The binder, a nanobody (VHH), covered a largely helical face of a T2SS substrate NttA domain-containing protein from Pseudomonadota. Binding outcomes here were judged from predicted structures, so both structures and outcomes were computed rather than measured.

Target sequence: MNVFNFGRMAGCLFLTVSIPAMANEVSREDWMNGMATALPAYFCKSDQYFRQCFNVTQIECEEMALSTTRICLAQNKNKLPAKLAMPDDGRQWGTVIGRCAGSAYGVSLHKKAVNSSKCNNADNWK

Starting binder sequence: QVQLVESGGGLVQAGGSLRLSCVVSGSVSSISNMGWYRQAPGKQRELVAAITSDDVTLYVDSVKGRFTISKDNAKKTVYLQMNSLKPEDTADYFCNLRELFRPGLGVWGQGTQVTVSS

Co-folded model of the target and the binder:
């Protein structure tokens, strides 16, 4: 899996919540607050790449994932629409923020990276 | 394949400045996650600064405010501007390119020596 596929993993958190027709709008502030909770929780599930492929505890994972998610949200705040049309905007921007946060996570924890065939094969991580 | 070539090291007096360059060549379409690392004799290689493909910059505390990482995607080059250099900055400086989801397969350059005299 390459860098471009990373964001689809992050975006899946929103797909498990809503599939049907939308008209739902979420304010940028509410969406950003929700993402700050959802991405660390998703990244740090025991079966996820960011837990399995870095030598981290649950707490270390959550702290780093939150830190990088906040950096990426702040960096993209002025590009986010004032209101997001769910689910499509959530999927799109979840991918953007997830890719950004995951890259920053990996760089920050590079000394803890696991060098295994499983972790180094992108096809193993959805 | 990808190759990284560092340049710009040298001898400088304390308080001086240097700019390191890392040129990326080979089969890459854009600069991925790049970092500068340093290794003093007898010590482990440590992160100095990094820049992600999304332009997030990260610095270790000892260089914040003195060092600046930047990139030029058109030239496939990552820079480290090093100001207010101190003797403890003396080290071999290496750039690294790393892809997400391949954390153990980073590419390293050959290194460039920086020596800061007191």
């Amino acid at each position: 899996m390459n860098v471009f596929n990373f964001g689809r993993m992050a975006g899946c958190l929103f797909l498990t919540v809503s599939i049907p027709a939308m008209a739902n709008e979420v304010s940028r502030e509410d969406w950003m607050n929700g993402m700050a909770t959802a991405l660390p929780a998703y990244f740090c599930k025991s079966d996820q790449y960011f837990r399995q492929c870095f030598n981290v505890t649950q707490i270390e994972c959550e702290e780093m994932a939150l830190s990088t998610t906040r950096i990426c949200l702040a960096q993209n705040k002025n590009k986010l629409p004032a209101k997001l049309a769910m689910p499509d905007d959530g999927r799109q921007w979840g991918t953007v923020i997830g890719r950004c946060a995951g890259s920053a996570y990996g760089v920050s924890l590079h000394k803890k990276a696991v060098n295994s065939s499983k972790c180094n094969n992108a096809d193993n991580w959805k | 394949q990808v190759q990284l070539v560092e340049s710009g090291g040298g001898l400088v007096q304390a308080g001086g400045s240097l700019r390191l360059s890392c040129v990326v060549s080979g089969s890459v379409s854009s600069i991925s996650n790049m970092g500068w690392y340093r290794q003093a004799p007898g010590k482990q290689r440590e992160l100095v600064a990094a820049i992600t493909s999304d332009d997030v910059t990260l610095y270790v505390d000892s260089v914040k405010g003195r060092f600046t990482i930047s990139k030029d995607n058109a030239k496939k080059t990552v820079y480290l501007q090093m100001n207010s250099l101190k003797p403890e900055d003396t080290a071999d400086y290496f750039c690294n390119l790393r892809e997400l989801f391949r954390p153990g397969l980073g590419v390293w350059g050959q290194g460039t020596q920086v020596t800061v005299s007191s």

Numbering is sequential along each chain, not by an antibody scheme. Initially, the binder's CDR2 lay against target I71, Q75, R99, C100, S103 and A104, while CDR3 reached target residues including Y49, F50 and N120. Each candidate carried substitutions in the working design, the best binder up to that point, and was compared with it.

The first candidate combined G104M and L105F in CDR3, where G104 made a backbone hydrogen bond to target N120 and L105 rested against the same residue. Given these substitutions, the model expected diminished binding. No reliable pose emerged, possibly because two larger side chains crowded this part of the loop.

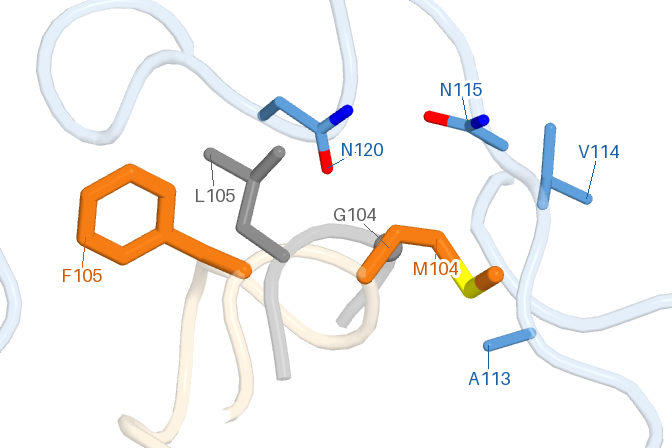
G104M and L105F near target N115 and N120, with old side chains gray, new ones orange and target residues blue. Only one of the repeated predictions is pictured each time, with dashes for its possible hydrogen bonds; the discussion ignores those that don't recur across predictions.

V56M and L105Y replaced a CDR2 contact with target I71 and the CDR3 contact with target N120. The pair was predicted to make the nanobody bind worse. Its placement was uncertain, and added bulk at either site could have been responsible.

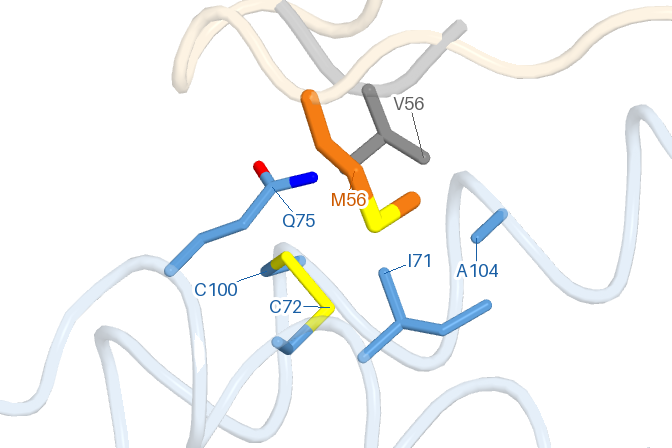
V56M near target I71, Q75 and C100.

T52V and D54E both lay in CDR2. T52 sat on target S103 and A104, while D54 formed a salt bridge with target R99, made a backbone hydrogen bond to Q75 and touched C100. Predicted affinity rose far above that of the working design, and both substitutions were carried forward. V52 kept the threonine's partners, whereas E54 had no stable contact. Binder D55 gained a salt bridge with target K79, V56 reached target Q75, and L47 met target V107 as N33 left it. Exchanging a hydroxyl for a methyl plausibly suited the small, partly nonpolar patch under position 52, although the substitutions were not tested separately.

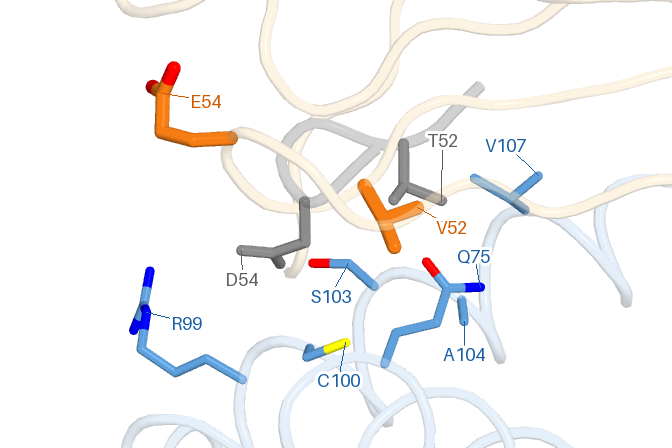
T52V and D54E near target R99, S103 and A104.

D55E lengthened the acid paired with target K79, and R102D reversed the charge of a CDR3 residue lying against target N120. In predicted binding, the advantage went to the working design by a wide margin. The candidate could not be placed reliably, so a misaligned salt bridge and an unsuitable new charge both remained possible causes.

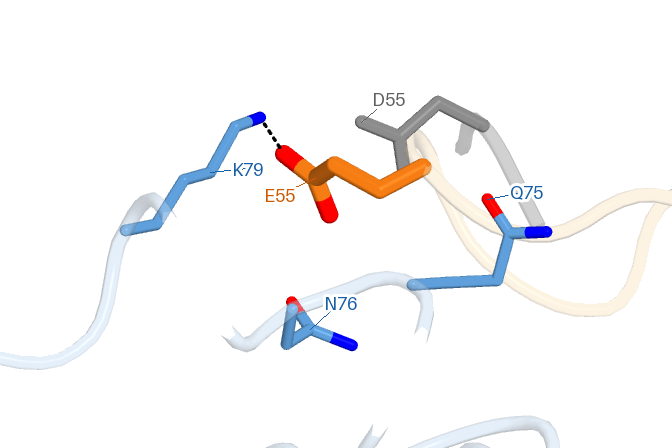
D55E near target Q75, N76 and K79.

V52T restored the hydroxyl beside target S103 and A104, and G104S altered the residue whose backbone bonded to target N120. With these changes, predicted affinity fell sharply. No dependable pose was found. The result was compatible with a nonpolar preference at position 52, though the serine may have contributed.

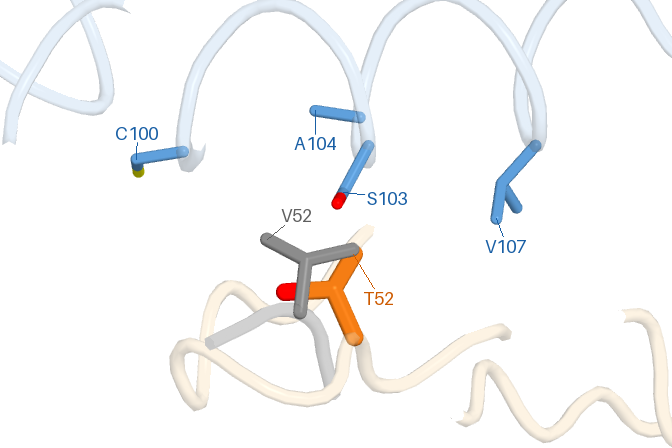
V52T near target S103, A104 and V107.

D55E, at the salt bridge with target K79, was next paired with T57L, at a residue making a backbone hydrogen bond to target Q75. The binder bearing them was predicted to underperform the working design badly. Its pose was unresolved. A second large loss involving E55 suggested that the acid's length mattered, even with its charge preserved.

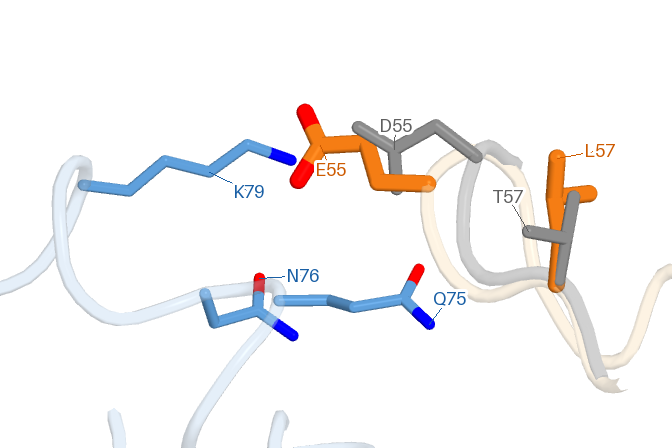
D55E and T57L, laid onto the earlier design's pose, near target Q75 and K79.

R98K and L105F changed CDR3 residues that touched target H110 and N120, respectively. Given this pair, the model expected greatly diminished binding. There was no trustworthy pose to inspect. Every candidate with an aromatic residue at 105 had now lost ground, hinting that a ring fitted poorly there.

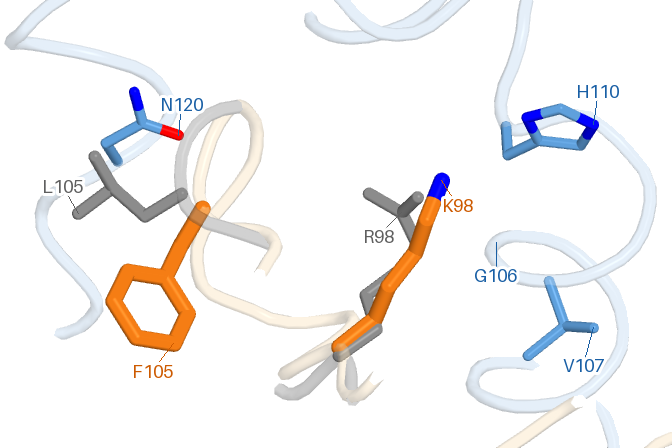
R98K and L105F, laid onto the earlier design's pose, near target H110 and N120.

V56N put an amide where valine lay on target Q75 and C100, and G104A added a methyl at the backbone contact with target N120. The pair was predicted to make essentially no difference to binding and was not retained. N56 hydrogen-bonded to target Q75 and stayed against C100, while A104 touched target N115. Binder V52 gained a backbone hydrogen bond to target S103, and L100 traded target G102 for V3. Position 56 apparently tolerated a compact polar group, and glycine was not indispensable at 104.

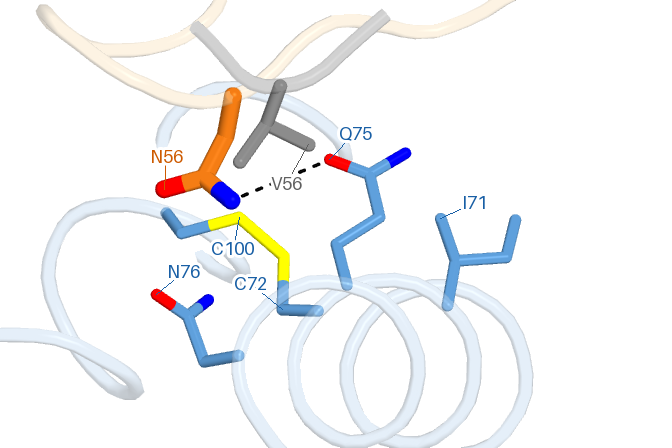
V56N near target I71, Q75 and C100.

S53M and V56F enlarged two CDR2 residues, the first grazing target C100 and the second contacting both Q75 and C100. This variant's predicted affinity sank far below that of the working design. No convincing pose was obtained, perhaps because the loop lay too close to the target helices to accommodate both side chains.

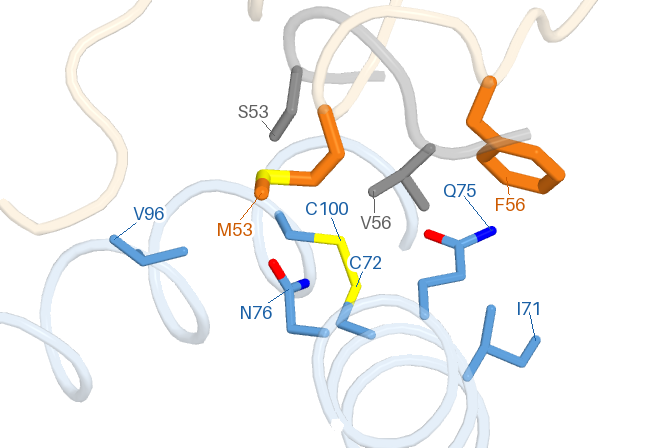
S53M and V56F near target Q75, V96 and C100.

V52W placed an indole at the contact with target S103 and A104, while R102S shortened the residue touching target N120. The computed comparison strongly favored the working design. The binding geometry was left undetermined, but tryptophan was plausibly too large for a site that valine fitted.

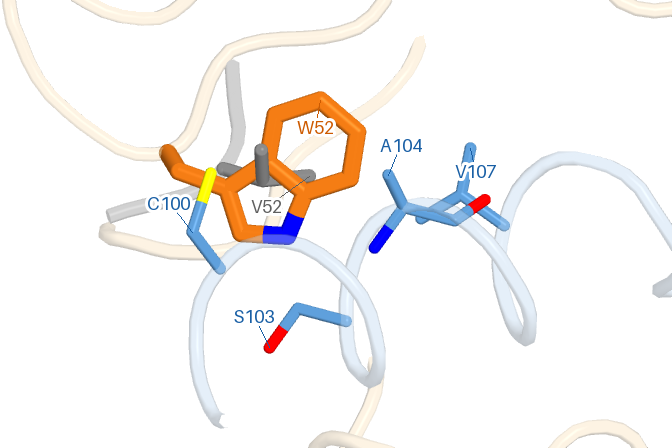
V52W, laid onto the earlier design's pose, near target S103 and A104.

V56L extended the side chain on target Q75 and C100, and F101Y added a hydroxyl to the CDR3 ring lying against target Y49, A122 and W125. With this modification, predicted affinity dropped steeply. The model settled on no reliable pose. Leucine joined methionine and phenylalanine as larger hydrophobic residues at 56 that accompanied losses, though always alongside another substitution.

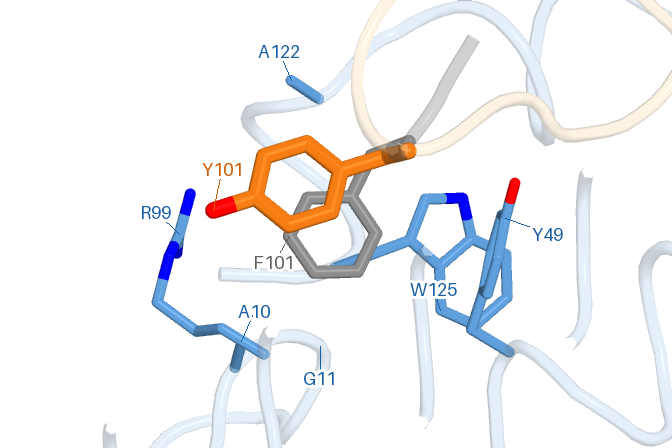
F101Y, laid onto the earlier design's pose, near target Y49, A122 and W125.

V52T, over target S103 and A104, was then combined with R102G, which removed the side chain touching target N120. The binder bearing this pair was predicted to perform far below the working design. Its pose was again uncertain. The repeated loss with threonine strengthened the case for valine, although glycine could also have loosened CDR3.

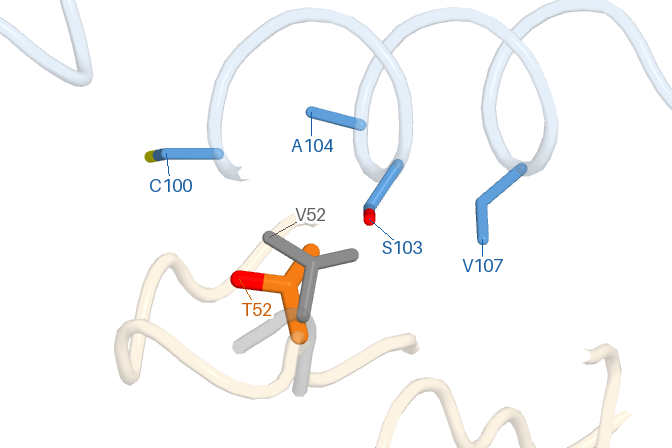
V52T near target C100, S103 and A104.

F101Y and P103L changed neighboring CDR3 residues. F101 contacted target Y49, A122 and W125, and P103 contacted target Y49, A113 and C119. Given these substitutions, the model expected weaker binding. Y101 instead touched target M1, and L103 touched target F54. Both had left target Y49, suggesting that the added hydroxyl or the loss of proline's rigidity unseated the loop.

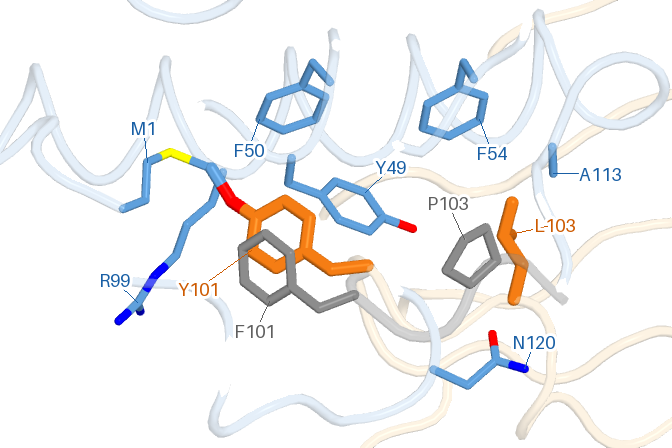
F101Y and P103L near target M1, Y49 and F54.

L58Y replaced a CDR2 leucine on target I71 and A104. It came with L100N, at a CDR3 leucine that touched target G102 and made a backbone hydrogen bond to Y49. Together they were predicted to make the nanobody bind worse. The pose shifted, with Y58 on target V107 and S108 and N100 only brushing target A122. Binder F101 moved from target Y49 to R99 and G102, T57 lost its bond to target Q75, and L47 replaced Y37 on target H110. The leucines' nonpolar contacts may have helped to hold the earlier orientation.

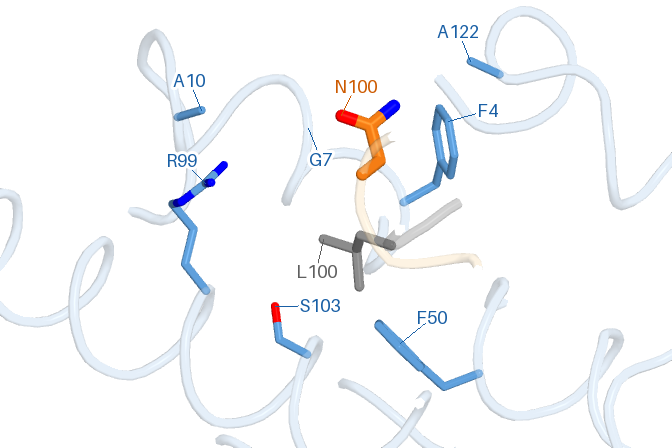
L100N near target F50, R99 and A122.

R102N and G104N introduced amides at two CDR3 positions that contacted target N120, by packing and by a backbone hydrogen bond, respectively. Predicted affinity rose above that of the working design, and both were carried forward. In a shifted pose, N104 hydrogen-bonded to the backbone of target H110, while N102 only skimmed target Y49 and A113. Binder Q44 reached target K111, V52 bonded through its backbone to target S103, and L100 moved from target G102 to N120. Binder L58 lost target I71, and F101 lost target A122. The new bond from N104 may have anchored the loop, but its contribution was not isolated.

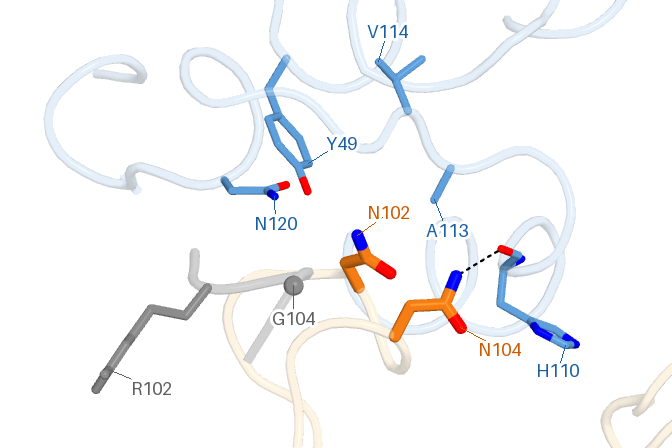
R102N and G104N, with the old binder laid onto the new pose, near target Y49, H110 and N120.

E54D restored the original acid at a position without a stable contact. R98H replaced an arginine that now hydrogen-bonded to target S103 and lay on V107. The predicted advantage went to the variant, which became the working design. D54 still had no lasting partner, and H98 only grazed target V107. Binder P103 gained target G106, while the bond from V52 to target S103 and the contact of L100 with target N120 disappeared. D55 no longer packed against target K79 but kept the salt bridge. These contacts did not readily explain the gain.

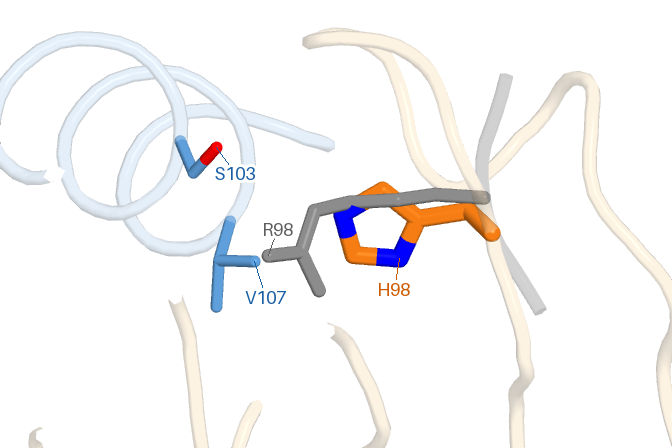
R98H near target S103 and V107.

D55L removed the charge paired with target K79, and L105R introduced a charge beside target N120. With these substitutions, predicted affinity fell heavily. L55 made only glancing contact with target Q75 and K79, whereas R105 still lay against target N120. Loss of the salt bridge was the likelier cause, although an effect of the arginine could not be excluded.

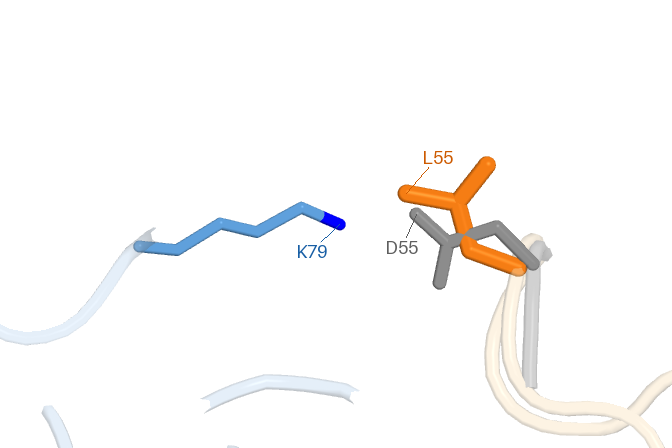
D55L near target K79.

The best design overall carried T52V, R98H, R102N and G104N, with position 54 back at aspartate. It was predicted to bind far better than the starting nanobody, with a confidently modelled interface.

Final binder sequence: QVQLVESGGGLVQAGGSLRLSCVVSGSVSSISNMGWYRQAPGKQRELVAAIVSDDVTLYVDSVKGRFTISKDNAKKTVYLQMNSLKPEDTADYFCNLHELFNPNLGVWGQGTQVTVSS

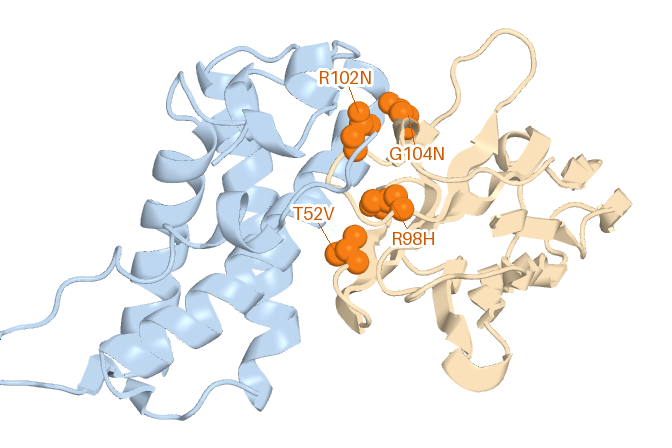
The final complex, with the target pale blue, the binder pale orange and side chains that differ from the start as orange spheres.

For this target, the predictions favored a compact CDR2. It combined a small hydrophobic valine at 52 against target S103, A104 and V107 with a short acid at 55 for target K79. Binder S53 and V56 lay on target C100, the T57 backbone bonded to target Q75, and L58 covered target I71 and A104. In CDR3, the favored arrangement placed a phenylalanine at 101 against target Y49, F50, G102 and S103, a proline at 103 against target G106, V107 and H110, an asparagine at 104 bonded to the target H110 backbone, and a leucine at 105 on target N120. Histidine at 98 and asparagine at 102 accompanied gains while making little contact. Framework residues Y37, Q44, R45 and L47 completed the interface around target V107, H110 and K111.

The predictions disfavored threonine or tryptophan at binder position 52, a longer or uncharged residue at 55, larger hydrophobic residues at 56, tyrosine at 101 and aromatic rings at 105. Because all substitutions were made in pairs, these preferences remained inferences, best supported where they recurred with different partners.